User: I have a nanobody design against a pherophorin domain-containing protein from Agaricales.

Target sequence: MLSAKSLFIAISTVVLTVSKANAFTGRATWDSLGTTPCPVQCTPLTDFRVALPVDLFPNGEHCCEKVQVTYQGTSLDVTFTDLFLAGQGSFNISLSNQAFAELAPLELDQISPVTWNFV

Starting nanobody: EVQLVESGGGVVQPGRSLRLSCAASGFSLSSFDMHWVRQAPGKGLEWIGNIDDSGRTHYNPSLKSLVTISRDDSTNTLYLQMNSLRAEDTAIYYCARKGHHESRDDPDGNSWGKGTLVTVSS

Predicted starting complex, target first:
Amino acid sequence: MLSAKSLFIAISTVVLTVSKANAFTGRATWDSLGTTPCPVQCTPLTDFRVALPVDLFPNGEHCCEKVQVTYQGTSLDVTFTDLFLAGQGSFNISLSNQAFAELAPLELDQISPVTWNFV
Amino acid sequence: EVQLVESGGGVVQPGRSLRLSCAASGFSLSSFDMHWVRQAPGKGLEWIGNIDDSGRTHYNPSLKSLVTISRDDSTNTLYLQMNSLRAEDTAIYYCARKGHHESRDDPDGNSWGKGTLVTVSS
């Protein structure tokens, strides 16, 4: 009975799994500065911003929190300041021009896959 | 020119109902996914729900039993019906049009109204 379990240092795996299970995966596009929907200006106001799917945090959760976005091994910290209407039903995000440009040329219009999570 | 103008806000007593309107011009409501979003004083944006171009609605689970979104294509007007209003429903209410393209370079990008204030006060 136990023999298979002893393998099972697998338990260390649980820790790693929890860490990875919290990241979201989707497509990123970019958009101009629109209305900032967070209740206060996220201070300090940064050029590195993200809009998250409108239905994912629909009650004002996490506004102004930092999100780490990773694309092809490059990571960038952005501030959650906007709701992404086109992201409804997905984990797709929209980045400010400046944030997107740190990950890929603006000419690509969108990039995939990106992973993101609150930090 | 795309314009969205919300109206119907004001001071209302708790327990009452209120219908907000969003008059659209420069485009046909029936061709776009339309959203209602609100922002209470000192709070983040809260998504209320949407009505898509096929007339299907989706709602924030927290508000689902209290709100109804509809539209009248003949007057090009979007509506938000709110029932059993509470003090925490005090907010600026915005309508928004989801663009057909997610990119900034699309002239049909997202458009927002300026909002209408609803104050629920006894």

How does it sit on the target?

Reply: The predictions give it no reliable placement, so there are no starting contacts to describe. Every structure and every effect on binding here is computed rather than measured, reflecting how a structure prediction model rates the interface. Numbering runs sequentially along each chain, not by an antibody scheme.

User: What does D105N+N110E in the nanobody's CDR3 do?

Reply: Neither old residue has a defined partner. The mutant is predicted to improve binding and becomes the parent, the design that further changes build on. It adopts a definite pose, with E110 against target L85, while N105 makes no consistent contact. The longer side chain at 110 may help seat the loop, but the two changes arrive together, so neither can take the credit.

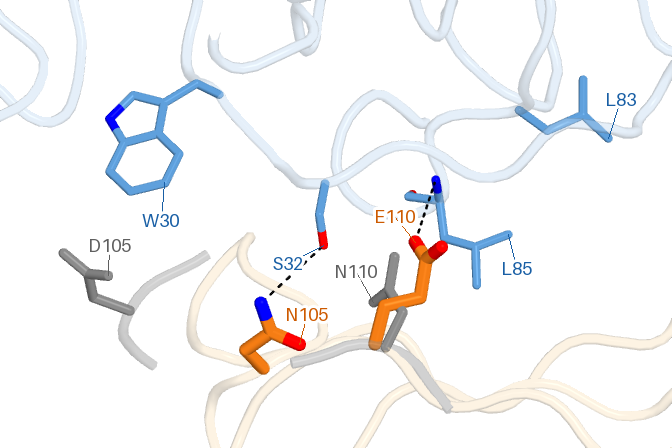
D105N+N110E near target W30, S32, L83 and L85, with old side chains gray, new ones orange and target residues blue. Only one of the repeated predictions is pictured each time, with dashes for its possible hydrogen bonds; some don't hold up in repeat predictions, and the text doesn't count them.

User: What about H35L in CDR1?

Reply: H35 rests against target L85. The mutant scores below the parent and can no longer be placed reliably. Leucine might seem a natural partner for another leucine, but the flat ring or polar nitrogens of histidine probably fit this spot better.

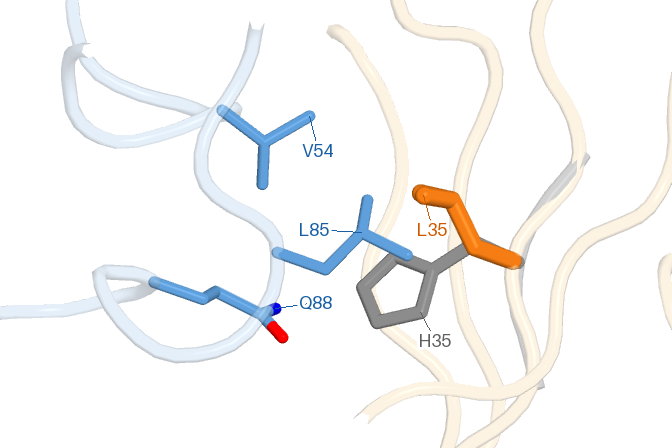
H35L laid onto the parent's pose, with target V54, L85 and Q88.

User: And R104W in CDR3?

Reply: R104 has no consistent target contact in the parent. Predicted affinity decreases, and the pose becomes uncertain. No lost contact explains this, though trading a flexible, charged side chain for a bulky aromatic one could alter the loop's shape.

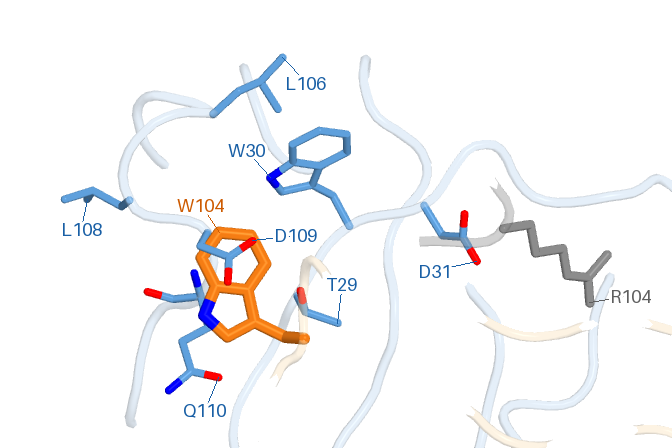
R104W laid onto the parent's pose, with target residues including W30, D31 and D109.

User: How does H35L+E102L fare?

Reply: H35 touches target L85, and E102 in CDR3 lies against target F84. The pair is expected to reduce affinity, and no dependable pose emerges. Offering F84 a hydrophobic neighbor does not rescue H35L, but the effect of E102L alone remains unknown.

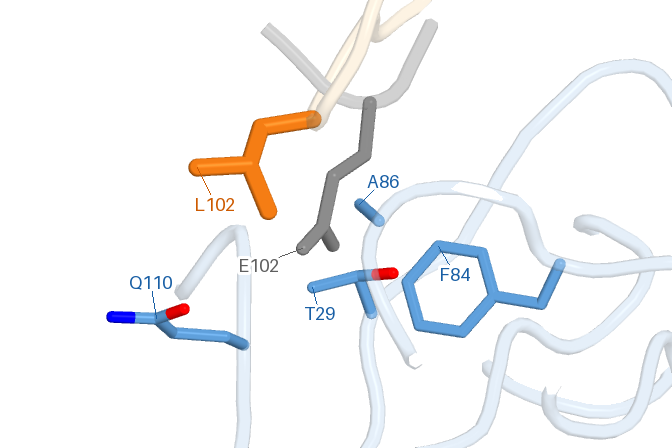
E102L with target T29, F84, A86 and Q110.

User: What happens with S103G?

Reply: S103, in CDR3, has no regular partner on the target. Predicted affinity is about unchanged, and the parent stays. The glycine only grazes target T29 and W30, which suggests that neither the serine hydroxyl nor extra flexibility matters much here.

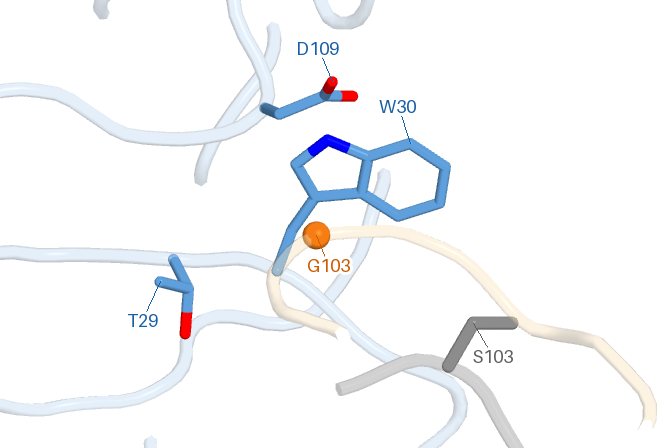
S103G with the parent laid onto the new pose, beside target T29, W30 and D109.

User: And E110S?

Reply: E110 leans on target L85. This change is predicted to impair binding, and the nanobody loses its defined placement. Serine lacks both the reach and the charge of glutamate, and either could matter. The result supports a role for E110 in the earlier gain.

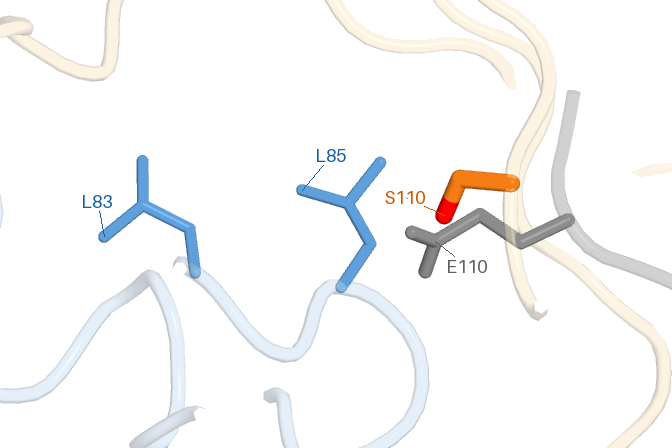
E110S with target L83 and L85.

User: What does L29I do in CDR1?

Reply: L29 makes no lasting contact with the target. The mutant scores about level with the parent and is not kept. Isoleucine finds no partner either, so this looks like a conservative swap outside the interface.

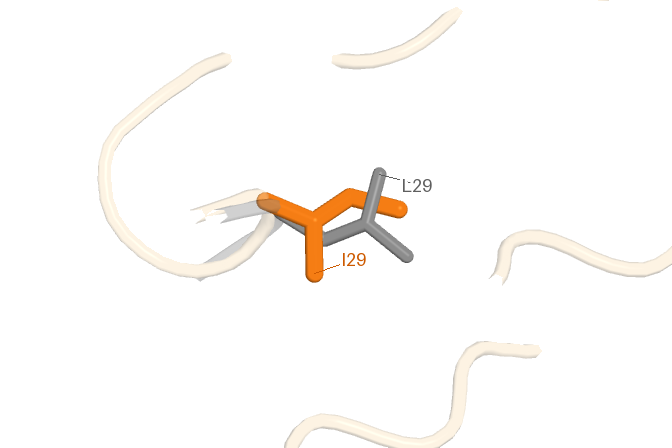
L29I, with no target residue close enough to draw.

User: How about H35W+K98Y?

Reply: H35 meets target L85, and K98 at the base of CDR3 meets target L85 and A86, both in a helix. Predicted affinity decreases sharply, and there is no trustworthy pose. Two large aromatic groups may crowd that helix, although their separate effects cannot be told apart.

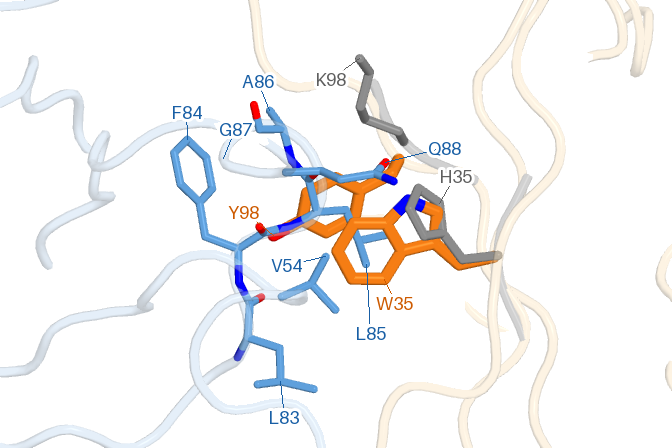
H35W+K98Y laid onto the parent's pose, with target V54 and L83 through Q88.

User: What about N50M in CDR2?

Reply: N50 forms a hydrogen bond with target Q88. The mutant scores below the parent. Methionine still touches Q88 but makes no hydrogen bond, and nanobody N60 loses its own bond to the backbone of target P58. The glutamine seems to prefer a polar partner to hydrophobic contact alone.

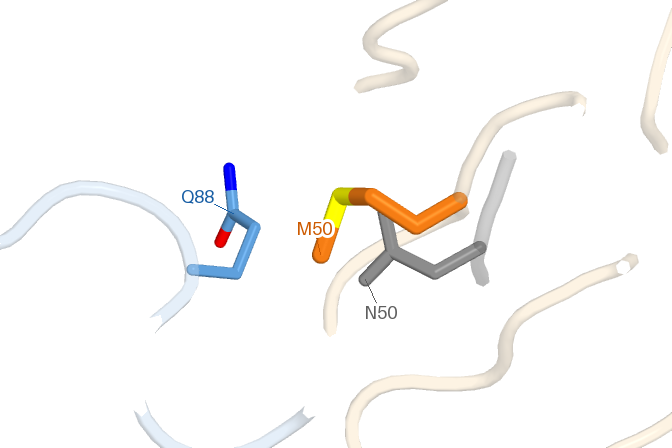
N50M with target Q88.

User: And K98S+D106R?

Reply: K98 lies against target L85 and A86, while D106, further along CDR3, has no stable contact. The pair is expected to enhance affinity, and this mutant becomes the parent.

The pose shifts, with S98 touching target A86 and R106 just brushing target W30 and D109. Nanobody N50 and H58 now press against target Q88, and E110 gains a hydrogen bond to target T36. In exchange, framework Q39 and L45 lose hydrogen bonds to the backbone of target P37 and G60, respectively, and L45 leaves target L83. A smaller residue at 98 may let the nanobody resettle, and arginine may suit the acidic surface better than aspartate, but neither change is tested alone.

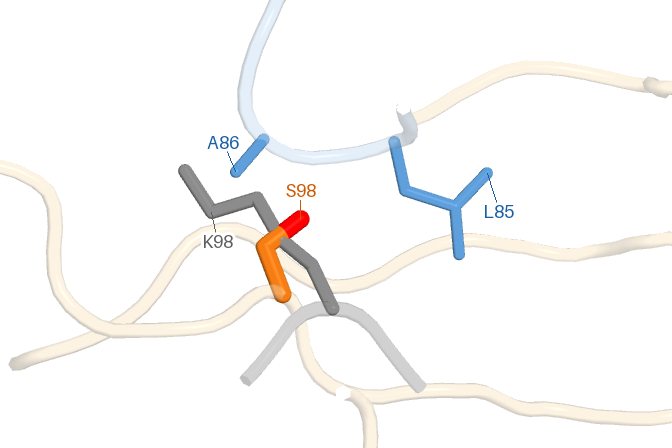
K98S with target L85 and A86.

User: What does P107K do?

Reply: P107, in CDR3, sits against target D109. Predicted affinity increases, making this the new parent. K107 lies among target D31, L33, A51, D82 and F84, hydrogen-bonds to the backbone of target L83, and uses its own backbone to bond to D31.

Its neighbors engage too. R106 gains a salt bridge with target D31 and a hydrogen bond to the backbone of target W30, and the backbone of nanobody D108 bonds to D31, although E110 loses its bond to target T36. Lysine probably fits because its long carbon chain can follow hydrophobic side chains while its amine reaches oxygen partners. Removing proline also frees a backbone NH and may let the loop reshape.

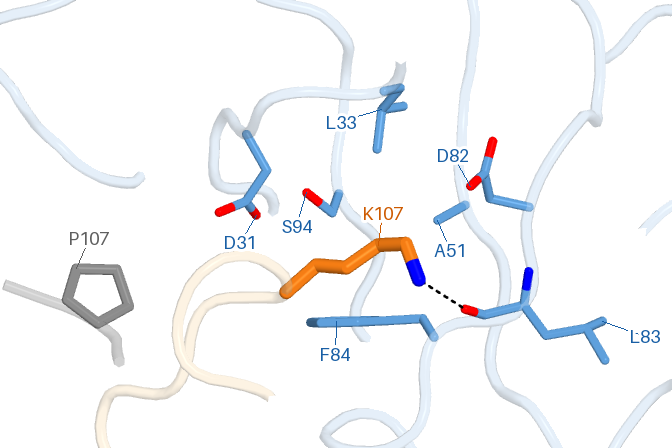
P107K with the parent laid onto the new pose, among target D31, L33, A51, D82, L83, F84 and S94.

User: What about K107E at the same position?

Reply: K107 occupies that pocket, with target D31 and D82 among its neighbors. The mutant scores far below the parent. The pose moves, E107 holds no consistent contact, and nanobody R106 and D108 lose their hydrogen bonds to target W30 and D31. New contacts, from H101 to target R27 and from R104 to target W30 and D109, do not make up for this. The pocket's aspartates likely repel glutamate.

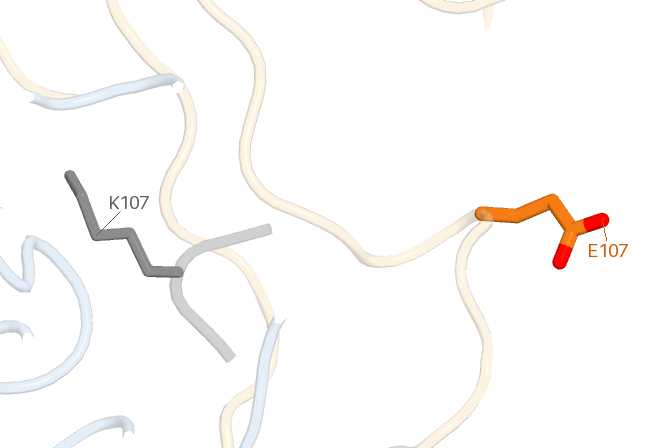
K107E with the parent laid onto the new pose and no target residue close enough to draw.

User: How does S98G+K107T fare?

Reply: S98 touches target A86, and K107 reaches from target D31 to L83. The pair is predicted to impair binding severely. G98 loses the A86 contact. T107 still touches target D31 and F84 and hydrogen-bonds to D31, but misses the rest of the pocket. Nanobody D108 also loses its packing against D31 and its bond to the backbone of target S32. Threonine is probably too short, though the glycine may share the blame.

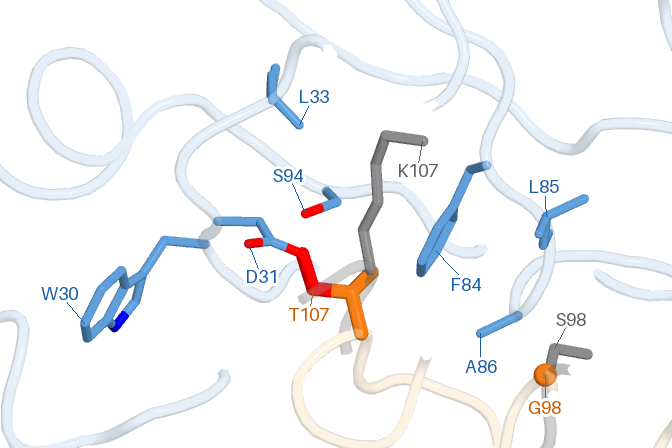
S98G+K107T with target residues including D31, L33, F84 and A86.

User: And N50H+E110F?

Reply: N50 touches and hydrogen-bonds to target Q88, while E110 lies on target L85 and bonds to its backbone. A large decrease in affinity is predicted, and no clear pose remains. Rigid rings may fail to reproduce these polar contacts, and a phenylalanine side chain cannot form ordinary hydrogen bonds. The cost of each change is unresolved.

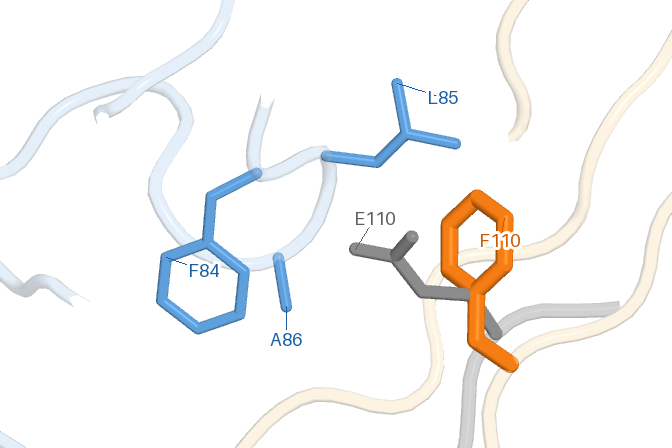
E110F laid onto the parent's pose, with target F84, L85 and A86.

User: What happens with E110R?

Reply: This replaces the same glutamate, with its packing and hydrogen bond at target L85. The change is expected to reduce affinity. R110 does form a salt bridge with target D82 and a hydrogen bond to the backbone of target L83, but the pose shifts. R106 loses its salt bridge with target D31, N50 its packing against target Q88, and K107 its contact with target L33. The new pairing seems to pull the nanobody away from a better overall fit.

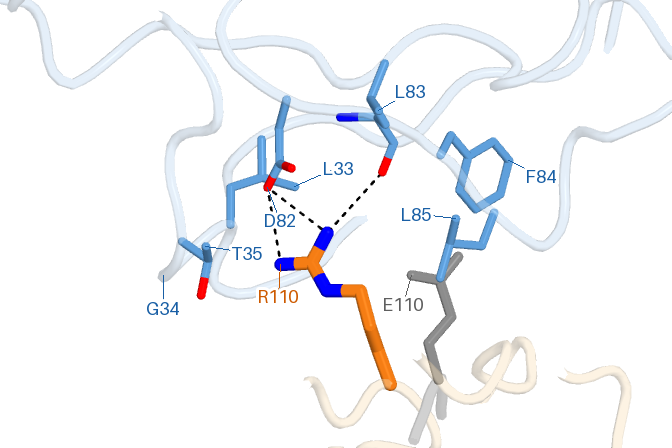
E110R with target L33 through T35 and D82 through L85.

User: What about K107H+E110D?

Reply: K107 fills the pocket beside target D31 and F84, and E110 holds target L85. The mutant scores below the parent. In an altered pose, H107 sits outside the pocket, hydrogen-bonding to target D109 and the backbone of target W30. D110 still touches L85 but lacks the hydrogen bond. Nanobody H100 gains contacts with target T29, F84 and A86, while R106 and D108 lose their bonds to target W30 and D31. Both replacements may be too short to keep the parent's contacts, but their effects are not separated.

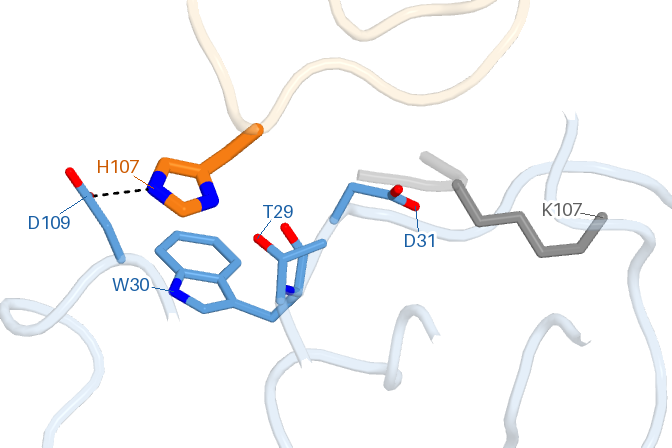
K107H with the parent laid onto the new pose, beside target T29, W30, D31 and D109.

User: Which design comes out best overall?

Reply: The one carrying K98S+D105N+D106R+P107K+N110E, all in CDR3. It scores far above the starting design, and its interface is predicted with confidence.

Its sequence: EVQLVESGGGVVQPGRSLRLSCAASGFSLSSFDMHWVRQAPGKGLEWIGNIDDSGRTHYNPSLKSLVTISRDDSTNTLYLQMNSLRAEDTAIYYCARSGHHESRNRKDGESWGKGTLVTVSS

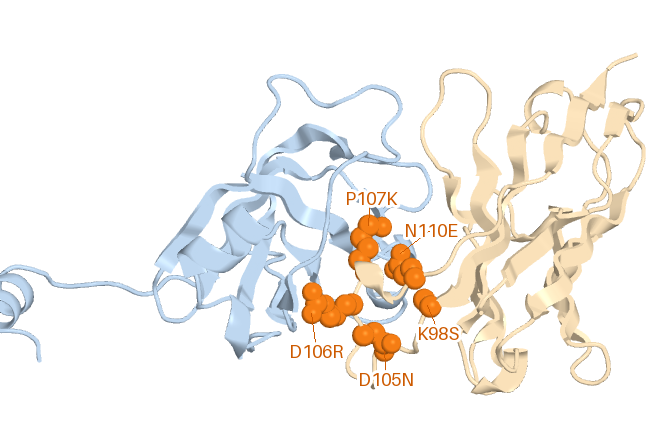
The whole final complex, with the target pale blue, the nanobody pale orange and side chains that differ from the start as orange spheres.

User: What does this target want from a binder?

Reply: The predictions favor a CDR3 that brings long, positive side chains to the target's aspartates. K107 fills the partly hydrophobic pocket lined by target D31 and D82, R106 forms salt bridges with target D31 and D109, and R104 also pairs with D109.

Around target L85 and A86, they favor histidine at nanobody position 35, glutamate at 110 and, at least alongside R106, a small serine at 98. Target Q88 is best served by the hydrogen-bonding amide of N50. The framework adds hydrophobic contacts that no mutant tests: L45 on target P37 and L83, W47 on target V54 and P58, and W112 on target L85.

The predictions disfavor an acidic residue at 107, and probably a shorter one. They also argue against serine or arginine at 110, hydrophobic replacements at 35, 50 or 104, and probably extra aromatic bulk beside target L85. Positive charge is favored where it supports the surrounding contacts, and a new salt bridge that displaces them can lower predicted affinity.